# Side-chain replacements in a nanobody against an XRE family regulator

One arginine on a target helix hydrogen-bonds to the backbone of three consecutive CDR2 residues in the starting nanobody. It belongs to an arginine-rich surface on a DNA-binding XRE family transcriptional regulator from Micrococcales.

Target sequence: MTPQDDAPTTRKPALWRELVGEQLRGRRESRDESLRSVAKRAGVSPQYLSEVERGIKEPSSEILAAIGASLDASLLDLTAGVARRLHGDAVAARRGEYRLAA

Starting nanobody: QVQLVESGGGLAQAGGSLRLSCAASGRIDSNYVMAWFRQPPGKEREFVAAGSWTLGITYYADSVKGRFTISRDNAKNTVYLQMNSLKPEDTAVYYCAANRRYSFKKGEDYDYWGQGTQVTVSS

In silico complex, binder last:
């Protein structure tokens, strides 16, 4: 049985580095590309990219731009994606149909 | 309990069109990747199309590119598959699926599945 991320717990505030990391990971996963491949194009280590994607590290603006470029994602693409994520969360909360897991 | 319900399947002539719908419960919000898979008679289930409206990305299997379009109505929490220029090879049970890990093509990464709707395309 696979646990769901939406278990009934209080909502945890999302940090910017977590939201932008999710965007980067989602874009890499949608392209079916490895951490190694993307990290090489972006000029970072695969370990560092993994930490950025998980929201553990906050990259400089220059590093974020390099990772984004390797995924064909501009700053506009990334920020719009974060906004869409937050909008989706807000809609779900207004409907009262589920709780997000922390 | 049922979280995804497909509809819109049926019989079509080759060259025709059908539009499939997948109504999602509120537990499956707009932050989920939504996808269509199909299982042709006697064959393994295969990927058709997926979209992430959080990422703003859609992705299609080569066999359906240019003919099929995935879309979403967030107000209705419903995903559609517009199927144009249908071929007999498109005959299959079509399944809607959802996941929250941004996986597109791998069926084993999908946590929610509908019951399926039959599409039959005759010559």
């Amino acid at each position: 049985m696979t646990p769901q991320d939406d278990a009934p717990t209080t909502r945890k505030p999302a940090l910017w580095r977590e939201l932008v990391g999710e965007q980067l990971r989602g874009r890499r996963e949608s392209r079916d590309e490895s951490l190694r491949s993307v990290a090489k194009r972006a000029g970072v280590s695969p370990q560092y990219l993994s930490e950025v994607e998980r929201g553990i590290k906050e990259p400089s603006s220059e590093i974020l731009a390099a990772i984004g470029a390797s995924l064909d994602a501009s700053l506009l693409d990334l920020t719009a994606g974060v906004a869409r994520r937050l909008h989706g969360d807000a809609v779900a909360a207004r409907r009262g149909e589920y709780r997000l897991a922390a | 309990q049922v979280q995804l319900v497909e509809s819109g399947g049926g019989l079509a002539q080759a060259g025709g069109s059908l539009r499939l719908s997948c109504a999602a419960s509120g537990r499956i919000d707009s932050n989920y990747v939504m996808a269509w898979f199909r299982q042709p008679p006697g064959k393994e289930r295969e990927f058709v199309a997926a979209g992430s409206w959080t990422l703003g990305i859609t992705y299609y299997a080569d066999s359906v590119k240019g003919r099929f379009t995935i879309s979403r109505d967030n107000a209705k929490n419903t995903v559609y598959l517009q199927m144009n220029s249908l071929k007999p090879e498109d005959t299959a049970v079509y399944y809607c699926a959802a996941n929250r890990r941004y996986s597109f093509k791998k069926g084993e990464d999908y946590d929610y599945w509908g019951q399926g709707t039959q599409v039959t395309v005759s010559s």

All structures and outcomes here come from computer prediction, and none has been tested experimentally. Numbering is sequential along each chain, not by an antibody scheme. Each mutant is made from and compared with the reference, the best design so far.

Mutant 1. Y59N with G107T scores above the starting design. In CDR2, Tyr59 has no steady contact, whereas the shorter Asn59 hydrogen-bonds to the backbone of target Ser30. Position 107 in CDR3 makes no steady contact either way, and binder Lys105 loses its packing against target Asp32. The new bond is the likelier source of the gain. Both replacements enter the reference.

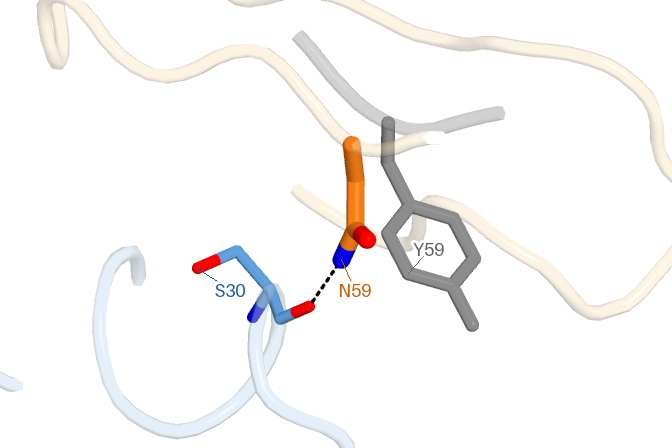
Y59N beside target Ser30, with the old side chain gray, the new one orange and target residues blue. Here and below, any dashes link polar atoms that lie close in one sampled model; the discussion ignores those that don't recur across predictions.

Mutant 2. T54W, L55E and F104S together score far below the reference. The model cannot place this nanobody reliably. In the reference, CDR2 Thr54 lies against target Arg85, Leu55 against target Gln23 and Gly26, and CDR3 Phe104 against target Ser30. Added bulk, a charge in place of leucine or the lost ring could each be responsible.

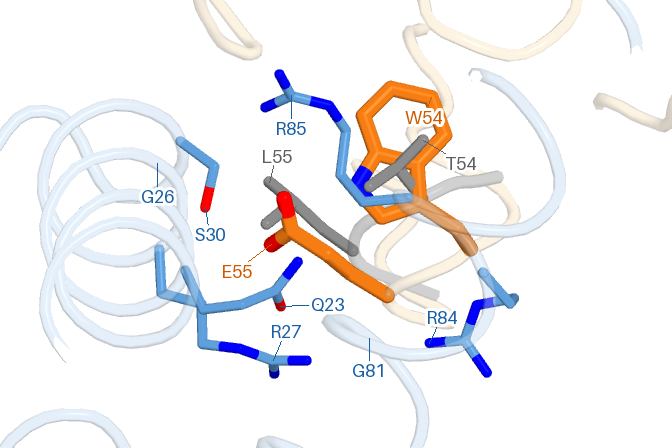
L55E and T54W overlaid on the reference pose, near target Gln23, Gly26, Arg84 and Arg85.

Mutant 3. The pair R27D and G56Q scores above the reference. CDR1 Arg27 has no steady partner at this stage, while Asp27 forms a salt bridge with target Arg99. In CDR2, Gly56 only grazes target Arg84, but Gln56 packs against it. Binder Asn31 and Thr54 also gain contacts with target Arg85 and Arg84, respectively. Charge pairing and fuller packing may both help, and both replacements are kept.

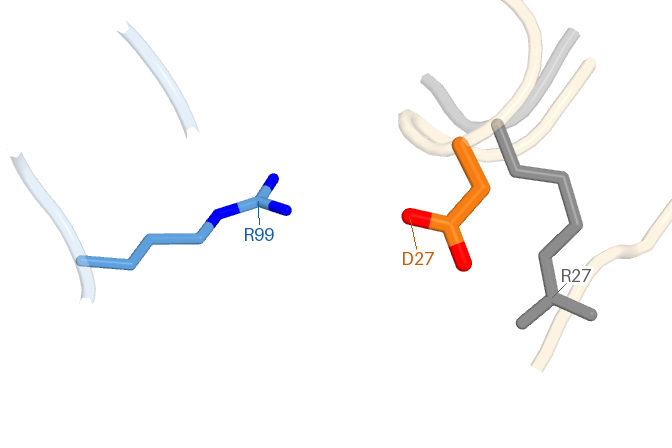
R27D with target Arg99.

Mutant 4. Combining N59Q, S103M and K105H gives a score above the reference. Gln59 preserves the packing and backbone hydrogen bond at target Ser30. In CDR3, Met103 lies against target Glu29, which serine hardly reaches. His105 gives up lysine's salt bridge with target Asp32 but packs there and adds a hydrogen bond to the Ser30 backbone. Closer coverage of this patch plausibly outweighs the lost charge pair. All three are carried forward.

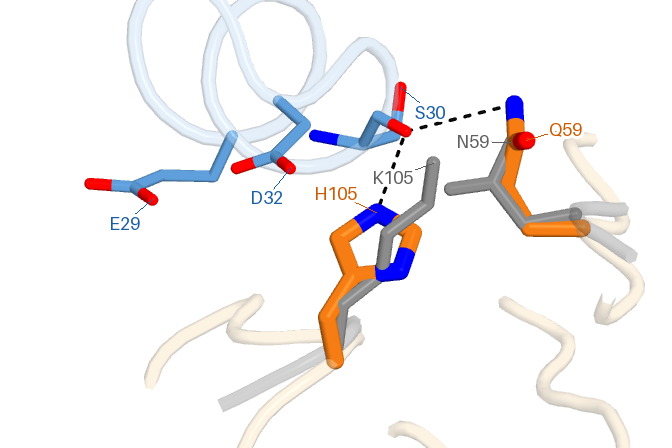
K105H and N59Q around target Glu29, Ser30 and Asp32.

Mutant 5. With D27F and F104I, the score falls far below the reference. Phe27 cannot form the salt bridge with target Arg99, and its backbone bonds to target Glu97 instead. Ile104 packs on target Ser30 as phenylalanine does, but neighboring His105 loses its hydrogen bond to that residue. Either lost polar contact could matter.

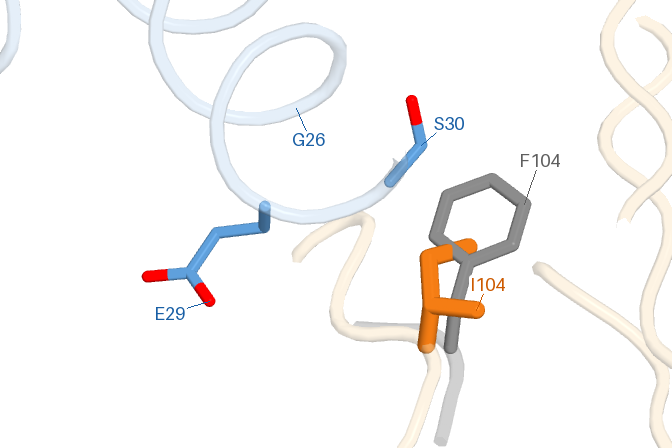
F104I near target Gly26, Glu29 and Ser30.

Mutant 6. N31D plus Y102F scores below the reference. CDR1 Asn31 hydrogen-bonds to target Asp89 and the backbone of target Arg85. Aspartate trades these bonds for a salt bridge with Arg85, while bringing its negative charge close to Asp89. In CDR3, Phe102 still packs on target Glu22 but lacks the hydroxyl to bond with it. Binder Gln59 also loses its bond to target Ser30. The new salt bridge apparently fails to cover these costs.

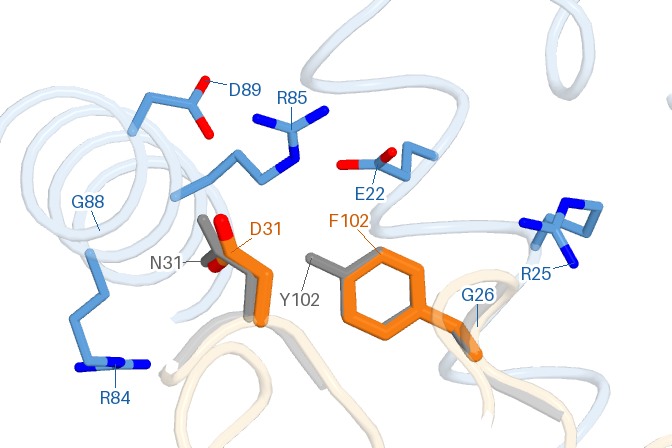
N31D and Y102F among target Glu22, Arg85 and Asp89.

Mutant 7. T54E and L55V put the score far below the reference. No dependable binding geometry is predicted. Thr54 normally packs against target Arg84 and Arg85, where glutamate offers a complementary charge but may not fit. Valine may be too short to span target Gln23, Gly26 and Arg27 as Leu55 does.

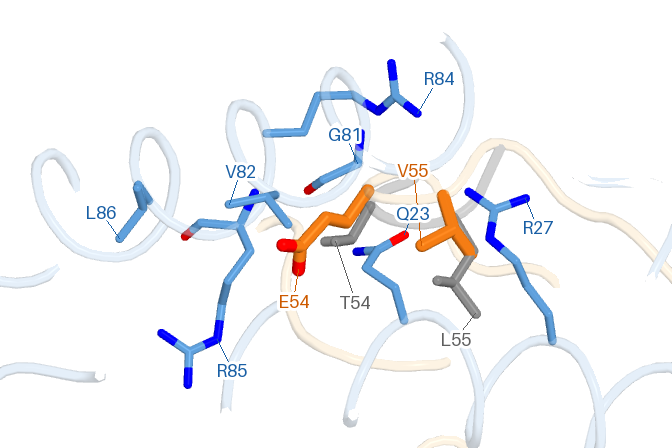
L55V and T54E superimposed on the reference pose, near target Gln23, Arg27, Arg84 and Arg85.

Mutant 8. The mutant carrying L55Y and Y102R scores far below the reference. Its placement is uncertain, so only the old contacts guide interpretation. Tyrosine may crowd the surface around target Gly26 that Leu55 covers. Arginine could in principle pair with target Glu22, but it removes the Tyr102 ring that rests there.

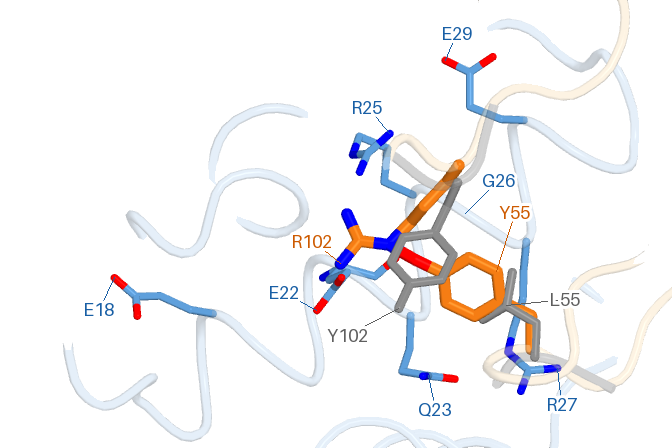
L55Y and Y102R overlaid on the reference pose, near target Glu22, Gln23, Gly26 and Arg27.

Mutant 9. T54S with Y102F comes in below the reference. Ser54 keeps the backbone bond to target Arg84 and adds hydrogen bonds to target Gln23 and the Gly81 backbone, but loses threonine's packing on Arg84 and Arg85. Binder Gly26 gains a backbone bond to target Arg95. Phe102 again drops the bond to target Glu22. That shared loss in mutants 6 and 9 suggests the hydroxyl is useful, although neither isolates it.

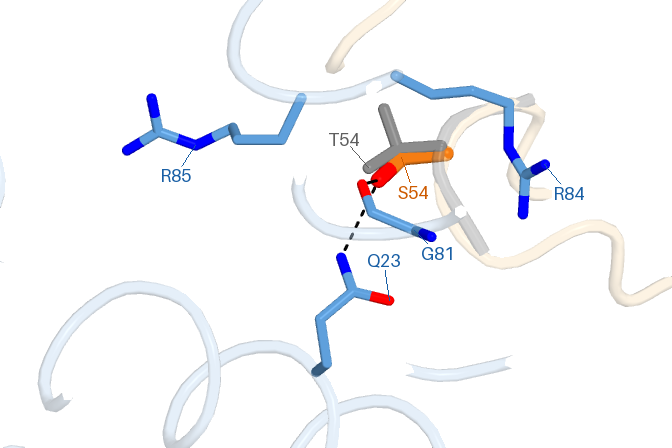
T54S among target Gln23, Gly81, Arg84 and Arg85.

Mutant 10. For T54S, I57L and Q59Y, the score lands far below the reference. All three thin the CDR2 contacts. Ser54 retains target Arg84 but loses Arg85. Ile57 spans target Arg27 and Ser30, whereas leucine reaches only Arg27. Tyr59 merely brushes Ser30, without glutamine's hydrogen bond. Loosening two contacts on the same serine may be especially costly.

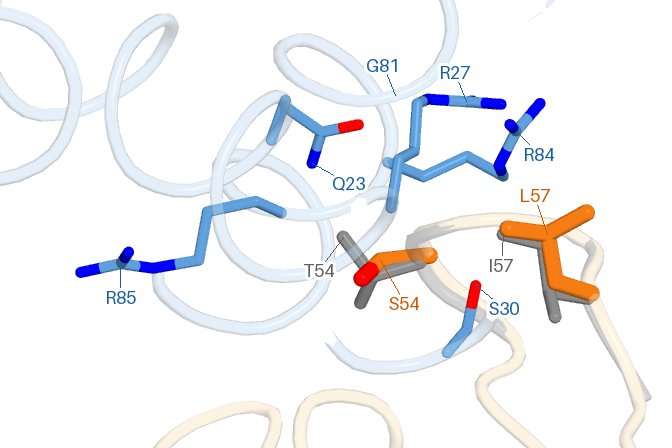
T54S and I57L near target Arg27, Ser30, Arg84 and Arg85.

Mutant 11. L55Y paired with Y102K scores far below the reference. As in mutant 8, the model finds no convincing placement. Lysine in place of arginine opposite target Glu22 brings no recovery, but both mutants carry Tyr55, so the two positions cannot be judged separately.

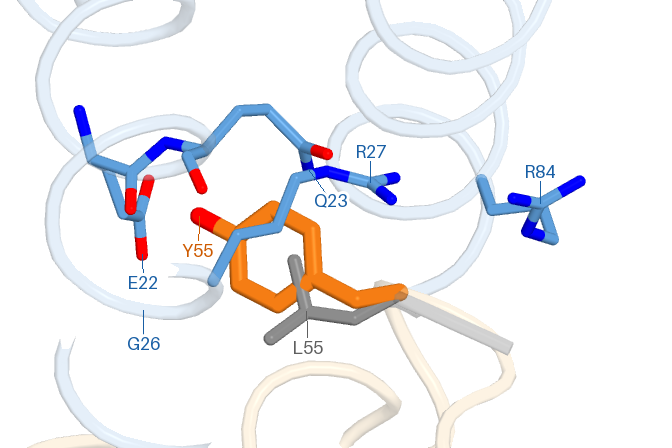
L55Y superimposed on the reference pose, near target Gln23, Gly26 and Arg27.

Mutant 12. N31K and Q56K drop the score far below the reference. The predicted complex is unreliable. Asn31 normally packs on target Arg85 and Gln56 on target Arg84, so each replacement brings a positive charge toward an arginine. Repulsion is a reasonable explanation, even with target Asp89 available near position 31.

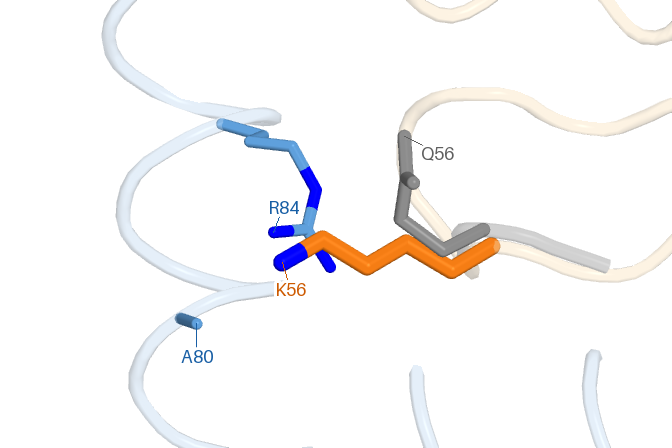
Q56K overlaid on the reference pose, beside target Ala80 and Arg84.

Mutant 13. Y102R with M103K also scores far below the reference. The nanobody has no well-defined position, this time with Leu55 intact. Tyr102 and Met103 normally pack on target Glu22 and Glu29, which might seem to invite positive charges. Target Arg25 lies in the same patch, however, and uncharged packing may suit this mixed surface better.

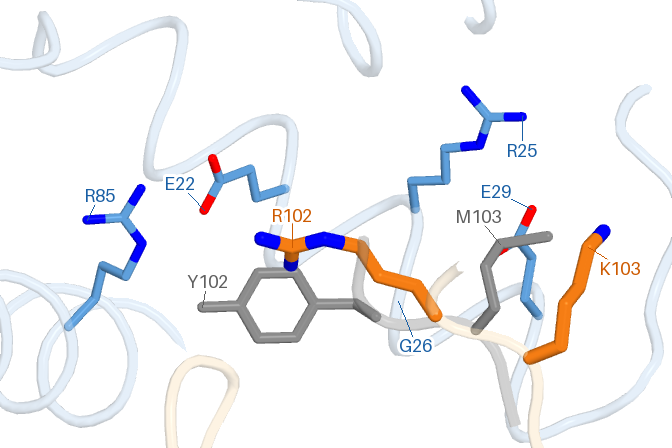
Y102R and M103K near target Glu22, Arg25 and Glu29.

Mutant 14. Together, D27R, T54S and Q59Y score below the reference. Binder Arg27 exchanges the salt bridge with target Arg99 for packing and a backbone hydrogen bond at target Asp5. Ser54 here keeps threonine's contacts, while Tyr59 again loses the bond to target Ser30. Mutant 10 shares T54S and Q59Y and falls further, which suggests that I57L costs more than D27R in this setting.

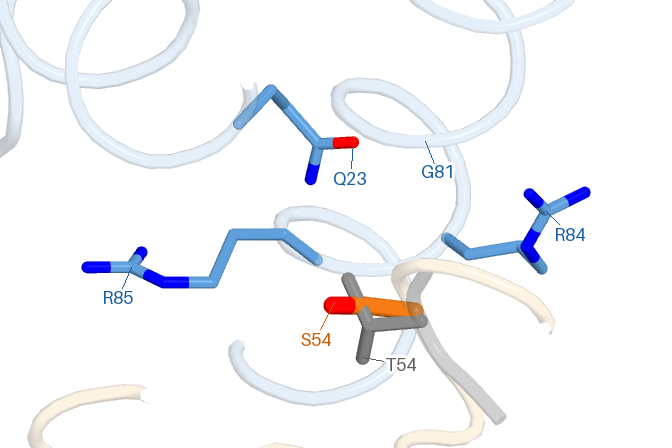
T54S with target Gln23, Gly81, Arg84 and Arg85.

Mutant 15. L55F and H105K yield a score below the reference. Phe55 keeps its backbone bond to target Arg27 and its contact with Gln23, but packs on target Glu22 and Gly81 in place of Gly26 and Arg27. A ring can therefore be modelled here, with shifted contacts. Lys105 only skims target Ser30 and Asp32, losing histidine's hydrogen bond and packing without regaining a salt bridge.

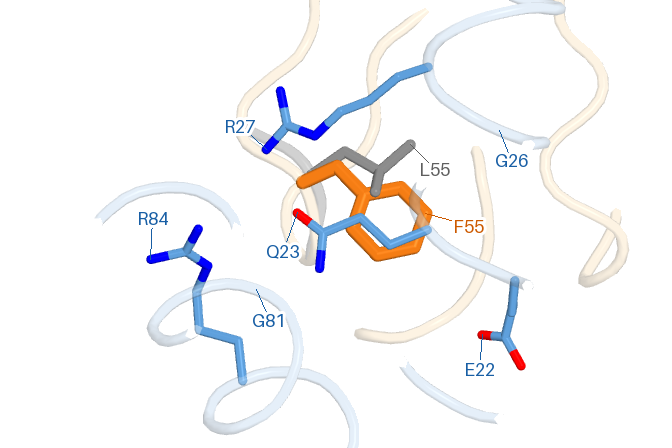
L55F among target Glu22, Gln23, Gly26, Arg27 and Gly81.

Mutant 16. D27E with M103N scores far below the reference. Glu27 keeps the negative charge but has no steady contact, suggesting that the bridge to target Arg99 depends on side-chain length. Asn103 scarcely reaches target Glu29. Elsewhere, binder Asn31 loses its bond to the target Arg85 backbone, and binder Arg100 its salt bridge with target Asp89.

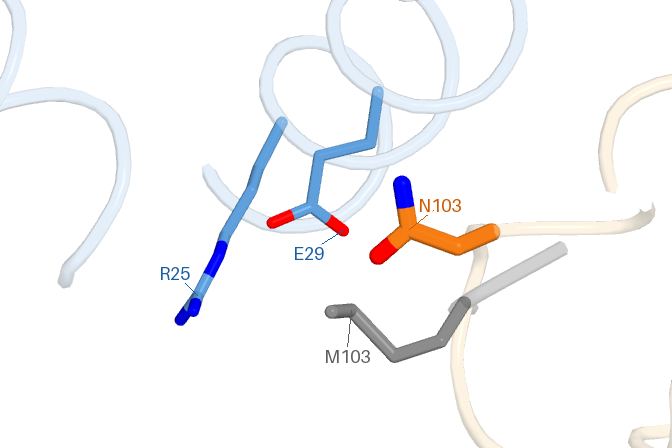
M103N beside target Arg25 and Glu29.

The best design is mutant 4, which scores far above the start and has a confidently predicted interface. Relative to the start, it carries R27D, G56Q, Y59Q, S103M, K105H and G107T.

Final nanobody: QVQLVESGGGLAQAGGSLRLSCAASGDIDSNYVMAWFRQPPGKEREFVAAGSWTLQITQYADSVKGRFTISRDNAKNTVYLQMNSLKPEDTAVYYCAANRRYMFHKTEDYDYWGQGTQVTVSS

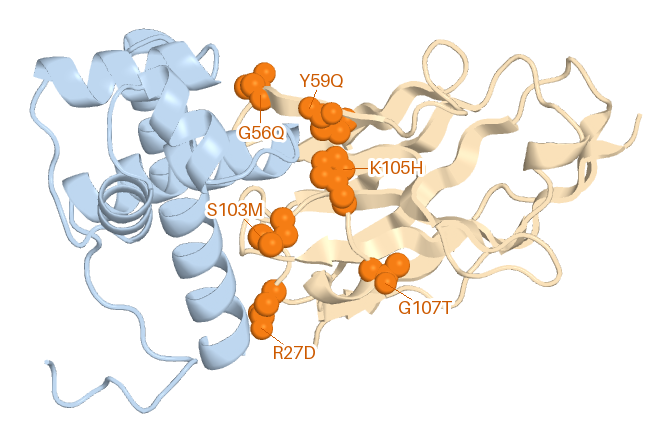
The whole final complex, with the target pale blue, the binder pale orange and side chains that differ from the start as orange spheres.

The predictions favor a closely fitted CDR2, although every replacement is tested in company and individual preferences remain inferences. Binder Trp53, Thr54 and Gln56 surround target Arg84, with compact threonine also meeting Arg85. Aliphatic Leu55 and Ile57 cover the target surface from Gln23 to Ser30, and Gln59 supplies a hydrogen bond to the Ser30 backbone.

In CDR1, the models favor a short acid at position 27 for target Arg99, and a neutral amide at 31 between target Arg85 and Asp89. In CDR3, they favor tyrosine at 102 for target Glu22, methionine at 103 for target Glu29, and Phe104 and His105 around target Ser30, with the histidine also reaching Asp32.

The changes to avoid, by these predictions, are bulk or charge at binder positions 54 and 55, lysines facing target Arg84 and Arg85, and positive residues at 102 and 103. Even conservative swaps appear in lower-scoring mutants, so predicted binding seems to depend on side-chain length and shape as well as charge.